A tryptophan on a surface loop is the most distinctive residue of this site, with other aromatic side chains and several charged ones nearby. It belongs to a pyridoxamine 5'-phosphate oxidase family protein from a Dehalococcoidia bacterium, here the target of a 72-residue minibinder.

Target sequence: MESNSQRDRPHMPEGYGVGDPQYGFEPVEWTWVVEQMSEARSYWIATNRADGPPHVVPVWGLWLNDQFHFFSDPDSLKDRNIRRDPRTVVHLESGDHVVILEGQMLFHRATAEIVSAYESKYGISFGGELEEVYTLEMSKVIAWTESDFPKTATRWQF

Starting binder: SKLENIISLGRSMFLDYEAMTPEEVAAVDVDDEDDSIATPEQLMGMTLKELFAYFKRIFKRYREEEIEAAAQ

Folding the sequences together gives this model.
Amino acid sequence: MESNSQRDRPHMPEGYGVGDPQYGFEPVEWTWVVEQMSEARSYWIATNRADGPPHVVPVWGLWLNDQFHFFSDPDSLKDRNIRRDPRTVVHLESGDHVVILEGQMLFHRATAEIVSAYESKYGISFGGELEEVYTLEMSKVIAWTESDFPKTATRWQF
Amino acid sequence: SKLENIISLGRSMFLDYEAMTPEEVAAVDVDDEDDSIATPEQLMGMTLKELFAYFKRIFKRYREEEIEAAAQ
């Protein structure tokens, strides 16, 4: 079964002056999202504290098979936040090449493919142990390039 | 480089500990008898689990000292 996703343009805020249909919309392609997510080495993750304020930190991460994965230090604040409330946001470092992933984290046993790709990406070892990983079950992706915003503003809903 | 990547991982973990309340810091379980500080070569030879354990110990102790100093 193919994933159900719907690409559209985010609602344009008043005052931008662009988005006239006769000038066209040039949404970014999913392949561009894949490229950006694959090339990045650090990602920002936002999690929900029990008392309300957000917690935002950079993490190592892996883009594989159109999903985002990361290994969290057990007992870290982000890990405790995710265990209480799995709703998270992951985004690139750049404000110029923007990808924002919204969804919920799923904690599960990492496949050999995930482990191998992560080891290769960061040059570290898991020592042959079975590992558990967070994988983001995405509900929404928003992306654009700043140099050509708002023409490139693109949303996927899953 | 690999060492730069490991330092980046440590930076992420530092921020997690920086954000903790004193009660959250106290709940973190570490080996209190281990005072070792890893060399760059030792860090680069660690597994991910070992890196997590190392930085956890370092940053918990840093937070404990900070919390104690603030209580003066």
């Amino acid at each position: 079964m193919e994933s159900n996703s719907q690409r559209d343009r985010p609602h344009m805020p008043e005052g931008y002056g662009v988005g006239d249909p006769q000038y066209g919309f040039e949404p970014v392609e999913w392949t561009w999202v894949v490229e950006q997510m694959s090339e990045a080495r650090s990602y920002w993750i936002a999690t929900n504290r029990a008392d309300g304020p957000p917690h935002v930190v950079p993490v190592w991460g892996l883009w594989l098979n159109d999903q985002f994965h990361f290994f969290s230090d057990p007992d870290s604040l982000k890990d405790r936040n995710i265990r209480r409330d799995p709703r998270t946001v992951v985004h690139l470092e750049s404000g110029d090449h923007v990808v924002i992933l919204e969804g919920q984290m799923l904690f599960h046993r990492a496949t050999a493919e995930i482990v191998s790709a992560y080891e290769s990406k960061y040059g570290i070892s898991f020592g042959g142990e079975l590992e558990e990983v967070y994988t983001l079950e995405m509900s929404k992706v928003i992306a654009w390039t700043e140099s050509d915003f708002p023409k490139t503003a693109t949303r996927w809903q899953f | 480089s690999k060492l730069e990547n490991i330092i980046s991982l440590g930076r992420s973990m530092f921020l997690d500990y920086e954000a903790m309340t004193p009660e959250e810091v106290a709940a973190v379980d570490v080996d209190d008898e281990d005072d070792s500080i890893a060399t760059p070569e030792q860090l680069m030879g660690m597994t991910l689990k070992e890196l997590f354990a190392y930085f956890k110990r370092i940053f918990k102790r840093y937070r404990e000292e900070e919390i104690e100093a603030a209580a003066q």

Nothing here is measured in a lab: the structures are computed, and every effect is judged from a prediction of the interface.

At the start, the binder's helix 1 runs past the target's W60, P58 and residues 76 to 78, helix 2 approaches its R49 and R80, and helix 4 meets its F71, Y118 and F126. Changes are always to the binder. Each variant is compared with the baseline, the best design so far, which stays in place unless a variant improves on it.

What does M13H/M20V do? Binder M13, in helix 1, rests against target D73, and M20, in the following loop, against target S76. The variant is a far poorer predicted binder. It cannot be placed reliably on the target, so there are no new contacts to explain the loss or assign it to either change.

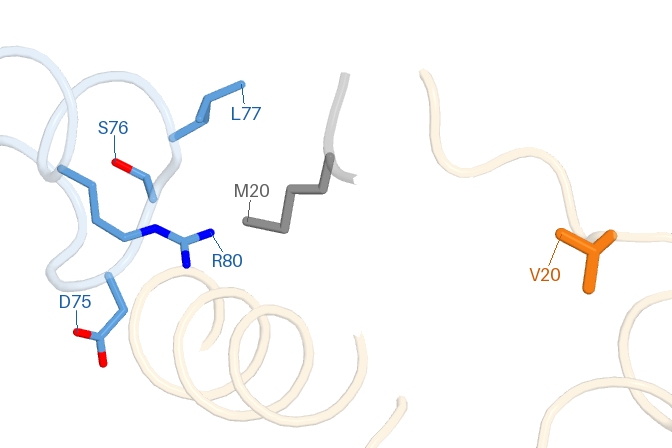
M20V is overlaid on the baseline's pose near target D75, S76, L77 and R80, with the old side chain gray, the new one orange and the target blue. Each close-up shows one of several predicted models, with close polar atoms joined by dashes; the description keeps to bonds found in a majority of the models.

How does M20Y fare, replacing the methionine beside target S76? Predicted binding is about the same. The tyrosine hydrogen-bonds to the backbone of target D75 and L77 and lies against L77 and R80, while binder E24 moves its salt bridge from target R49 to R80. Gains and losses may simply cancel.

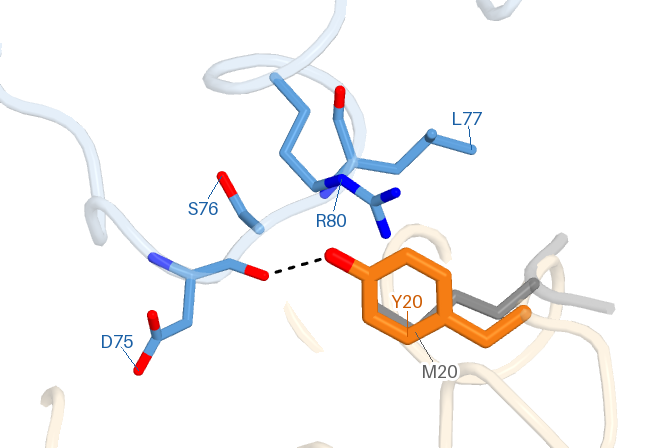
M20Y is shown with target D75, S76, L77 and R80.

What about N5R/L9I, at two helix 1 positions that both touch target W60? This is a poorer predicted binder. Both new residues still reach W60, and the arginine also meets target Y122 and hydrogen-bonds to its backbone. However, it brings a positive charge close to target R41. Repulsion is a plausible cause, although the isoleucine may contribute.

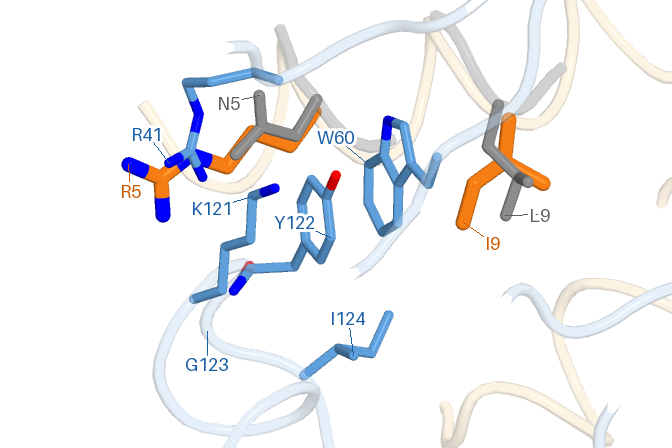
N5R/L9I is shown with target R41, W60, Y122 and their neighbors.

What follows from L15A/A27E? Binder L15, in helix 1, contacts target P58, while A27, in helix 2, has no consistent partner. The pair makes a better predicted binder and becomes the baseline. The alanine sits against target V57, and the glutamate forms a salt bridge with target R80. That charge pairing is an appealing explanation, but neither change is tested alone.

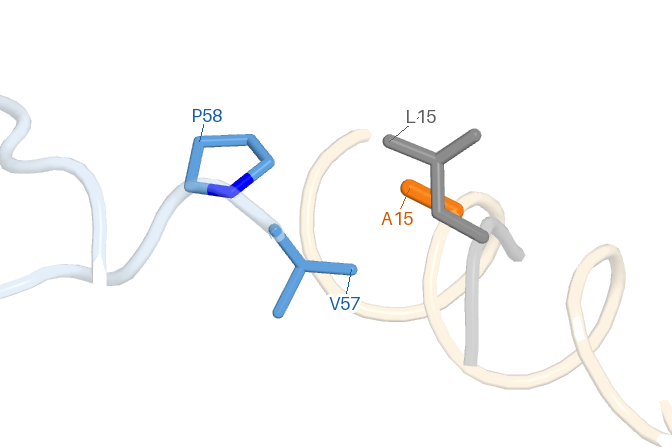
L15A is shown with target V57 and P58.

How does helix 4 respond to L48F/L51F? Binder L48 nestles among target F71, Y118, I124 and F126, with a hydrogen bond between its backbone and that of target S125. Binder L51 only grazes I124. A poorer predicted binder results. F48 keeps the leucine's partners and F51 leans more fully on I124, so the contacts do not explain the drop. Two rigid rings may fit this hydrophobic patch less comfortably.

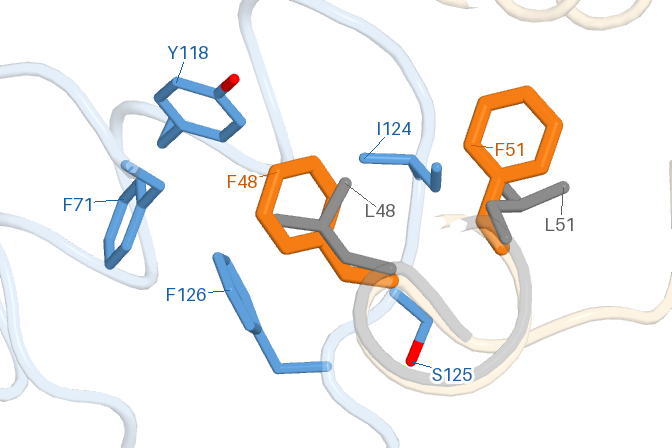
L48F/L51F is shown with target F71, Y118, I124, S125 and F126.

What is the effect of V30D/F52R? Binder V30 is a loop residue with no regular target contact, and F52, in helix 4, covers target F71, S72 and D73. The variant is a poorer predicted binder. D30 finds no partner. R52 touches F71 and D73 and hydrogen-bonds to the F71 backbone, but binder L48 loses its contact with F71. Weaker hydrophobic packing may be responsible, though an effect of V30D cannot be excluded.

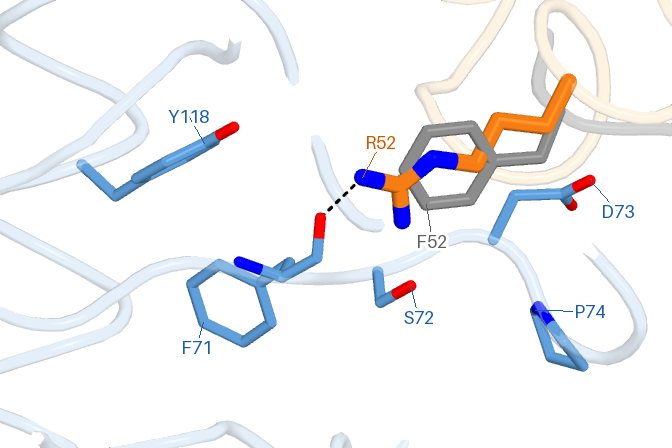
F52R is shown with target F71, S72, D73, P74 and Y118.

Does D29G matter, at a loop position with no lasting target contact? It is neither a better nor a poorer predicted binder. The glycine also makes no steady contact, so the aspartate side chain seems dispensable in this baseline.

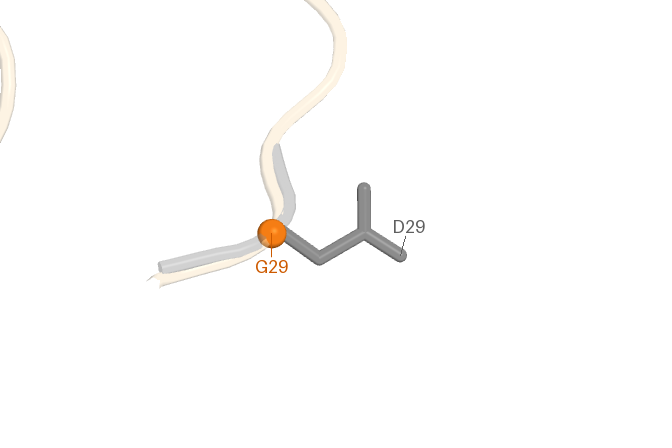
D29G is shown, with no target residue near enough to draw.

And V25L, at a helix 2 position that also lacks a target partner? The prediction hardly moves. The longer leucine does not engage the target either, which probably accounts for the tie.

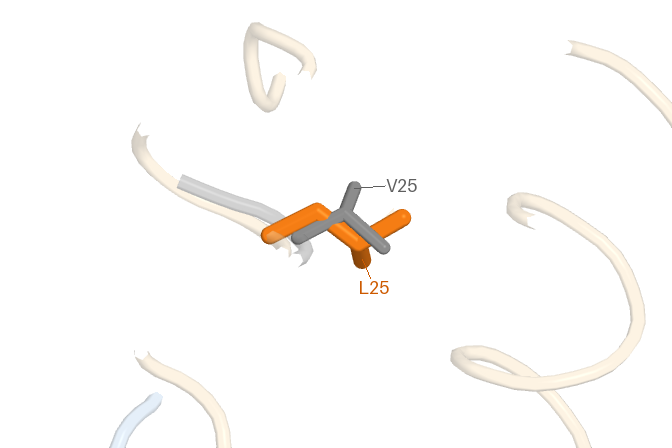
V25L is shown, with no target residue within drawing range.

What happens with E24F/L48S? Binder E24, in helix 2, forms a salt bridge with target R49 and a hydrogen bond from its backbone to R80, while L48 occupies the aromatic patch. This variant is a far poorer predicted binder, with no dependable binding arrangement. Removing both a charge pair and a hydrophobic anchor could explain it, but their shares are unknown.

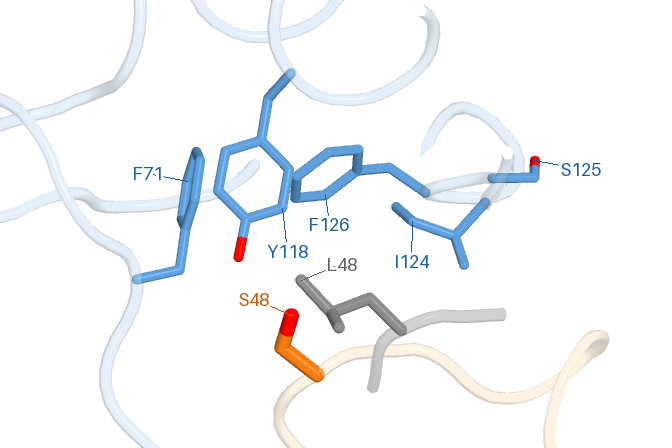
L48S is overlaid on the baseline's pose near target F71, Y118, I124, S125 and F126.

What comes of D16W in helix 1? The aspartate hydrogen-bonds to target H55 and the backbone of L77 and K78, touches S76 and L77, and forms a salt bridge with K78. The change yields a far better predicted binder and is carried forward as the new baseline.

The tryptophan lies against target V57, V59, S76 and K78 and hydrogen-bonds to the P58 backbone, while its own backbone bonds to that of L77. Elsewhere, binder Y17 reaches target S76 and binder K56 pairs with target D73, although binder A19 and E24 lose their bonds to target R49. The indole ring probably suits this spot because it combines a broad nonpolar surface with a hydrogen-bond donor, whereas aspartate is costly to strip of water.

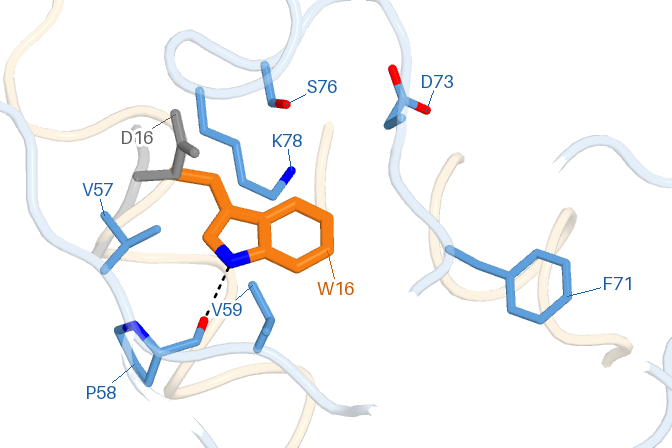
D16W is shown with target V57, P58, V59, F71, D73, S76 and K78.

How does A15Y compare, where the alanine touches target V57? It is a comparable predicted binder. The tyrosine covers both V57 and P58, so there appears to be room for a ring, with no clear reward for it.

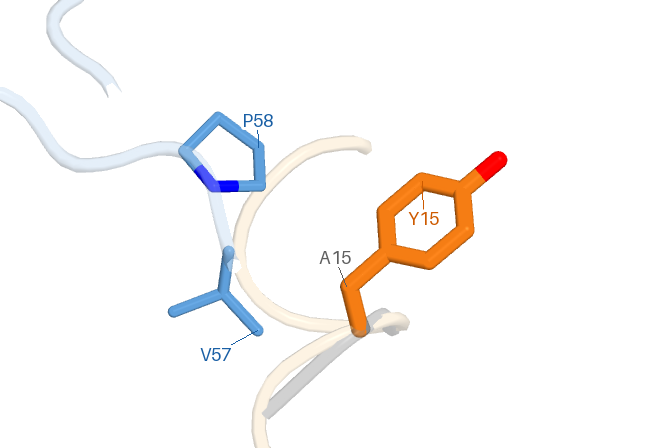
A15Y is shown with target V57 and P58.

What does A19V bring? This loop alanine just brushes target R49, H55 and L77. The variant is a much poorer predicted binder. The valine's backbone hydrogen-bonds to R49, and binder E24 regains its salt bridge there, but binder W16 loses its backbone bond to L77. The branched side chain may nudge the loop and disturb how the tryptophan is seated.

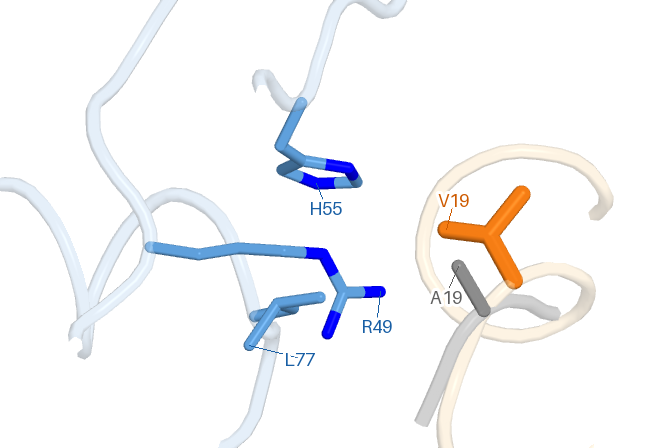
A19V is shown with target R49, H55 and L77.

What about E24S, given that the glutamate now bonds to target R80 through its backbone? The outcome is a far poorer predicted binder. The serine scarcely reaches R80. Binder A15 and Y17 lose target V57 and S76, respectively, and the backbone bond from binder W16 to target L77 disappears. Glutamate may help position this region through its charge or its preference for helices, though the contacts alone do not show why it matters so much.

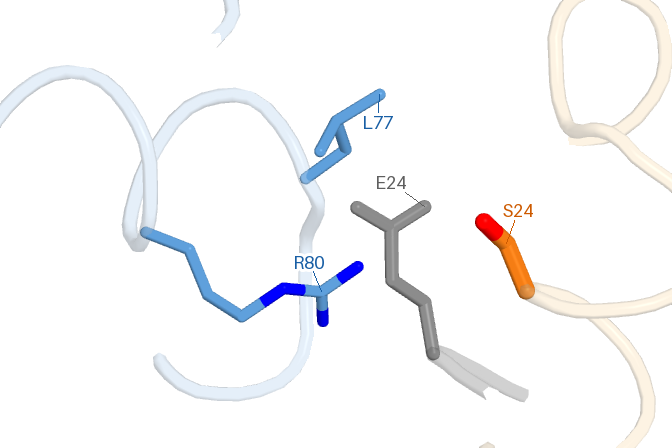
E24S is shown with target L77 and R80.

Does T47S make a difference just before helix 4, where the threonine meets target S125 and F126? Predicted binding stays level. The serine keeps the F126 contact and hydrogen-bonds to target E129, perhaps making up for the missing methyl group.

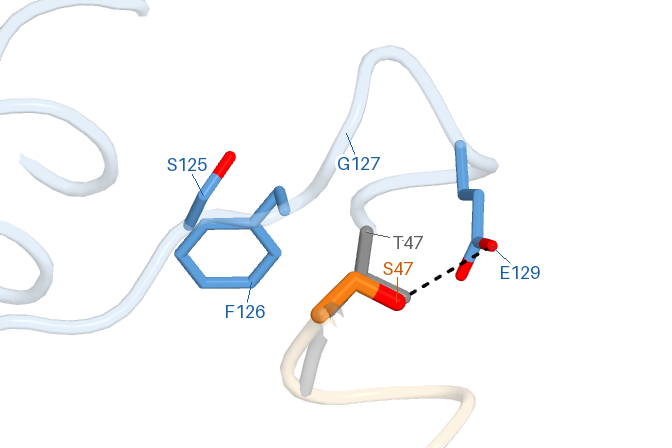
T47S is shown with target S125, F126, G127 and E129.

Where does W16L/E27Y lead? Binder W16 spans target V57, V59, S76 and K78 and bonds to the backbone of P58 and L77, while E27 pairs with target R80. It leads to a far poorer predicted binder. The leucine touches only H55 and V57, without those hydrogen bonds, and the tyrosine lies against R80 with no salt bridge. Losing the tryptophan is probably costly, given its earlier effect, but both changes may contribute.

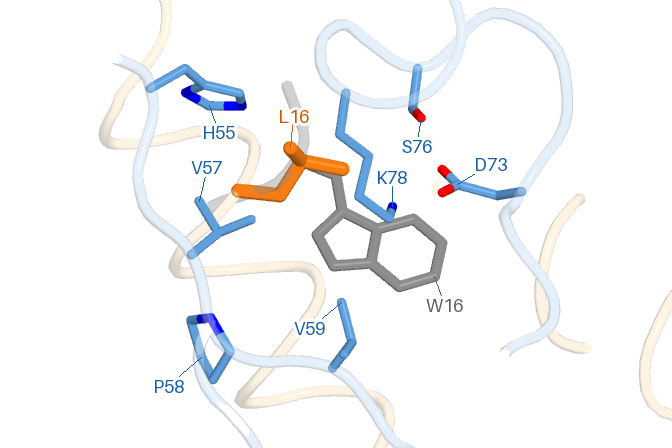
W16L is shown with target H55, V57, P58, V59, D73, S76 and K78.

How does M20K/L48M perform? Binder M20 rests on target S76 and L77, and L48 on target F71, Y118 and F126. This is a much poorer predicted binder. The lysine hydrogen-bonds to the target's D75 backbone but puts a positive charge near R80, which loses its bond to binder E24. M48 retains Y118 and F126 and trades F71 for W60 and I124. Charge repulsion, altered packing or both could be at work.

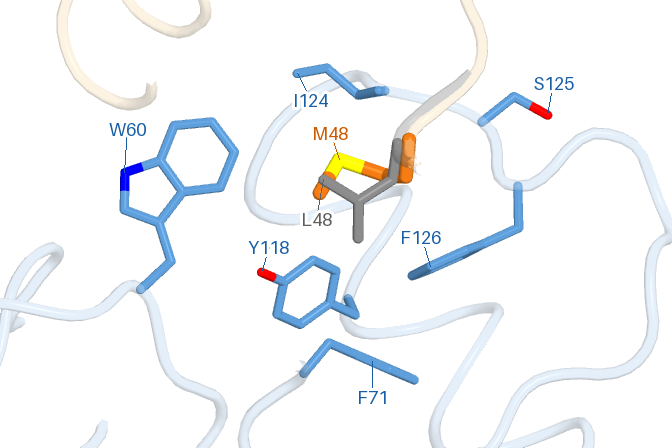
L48M is shown with target W60, F71, Y118, I124, S125 and F126.

What does S12F/V28R do? Binder S12, in helix 1, sits against target P58, and V28, in a loop, lightly touches target D75 and R80. Together the changes make a far poorer predicted binder. The phenylalanine spreads over target S42, P58, V59 and W60, and the arginine bonds to the D75 backbone close to R80. Binder A15 loses V57, and W16 and E24 lose their backbone bonds to L77 and R80. The ring may push helix 1 out of place, or the arginines may repel each other.

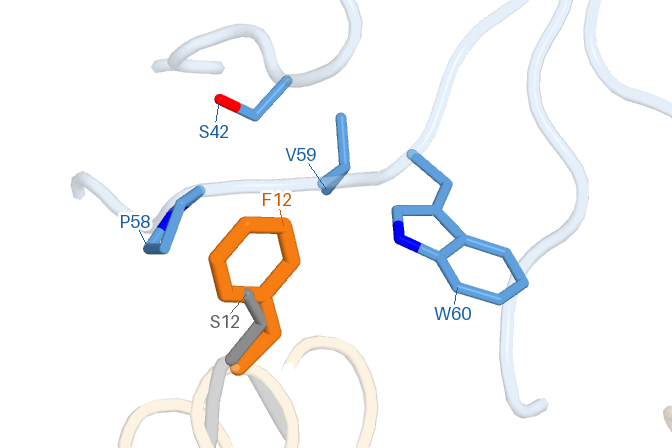
S12F is shown with target S42, P58, V59 and W60.

How does A15E fare, in place of the alanine beside target V57? It is an equivalent predicted binder. The glutamate contacts V57 and P58. With alanine, tyrosine and glutamate performing alike, this position seems tolerant of both size and negative charge.

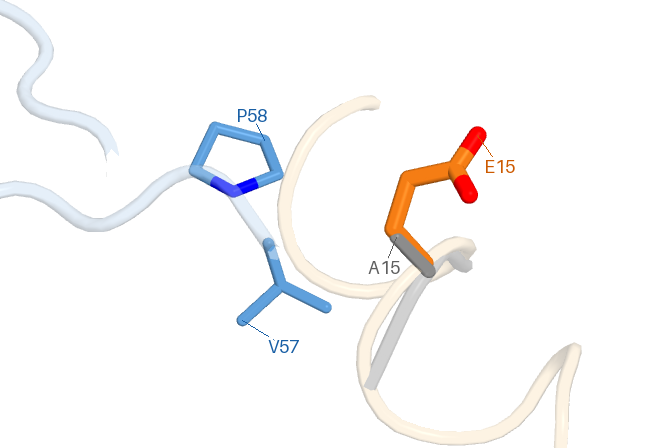
A15E is shown with target V57 and P58.

The best design overall carries L15A/D16W/A27E. It is a far better predicted binder than the start, and its interface is modelled with confidence.

Final binder: SKLENIISLGRSMFAWYEAMTPEEVAEVDVDDEDDSIATPEQLMGMTLKELFAYFKRIFKRYREEEIEAAAQ

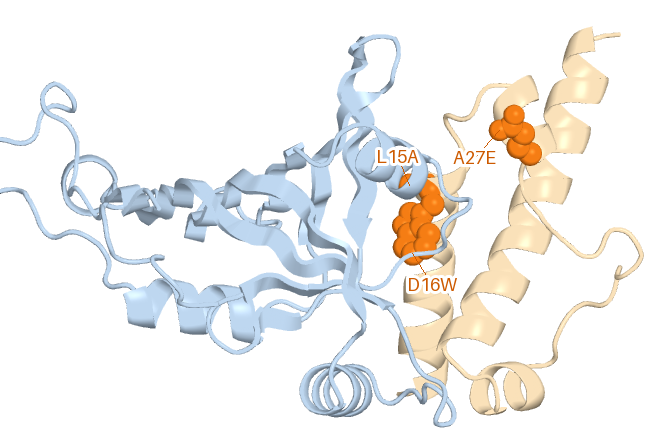
The final complex has the target in pale blue and the binder in pale orange, with side chains that differ from the start as orange spheres.

For this target, the predictions most clearly favor tryptophan at binder position 16, lying against target V57 and V59 and bonding to the P58 backbone. They also favor a small alanine at 19 and glutamate at 24, since a single change at either is very costly. Glutamate at 27 supplies a salt bridge to target R80, though its benefit is seen only together with L15A.

In helix 4, the favored design keeps hydrophobic L48 and F52 against the target's aromatic patch, with K56 pairing with target D73 and D75. In helix 1, it keeps N5 and L9 on target W60 and a small S12 on target P58. Support for these choices comes from contacts and paired changes, so it is less certain. Similar evidence argues against positive charges near target R41 or R80, a bulky ring at binder position 12, and extra aromatic bulk at 48 and 51. Binder positions 15, 25, 29 and 47 tolerate the single changes tried, as does position 20 with tyrosine, but none of these improves predicted binding.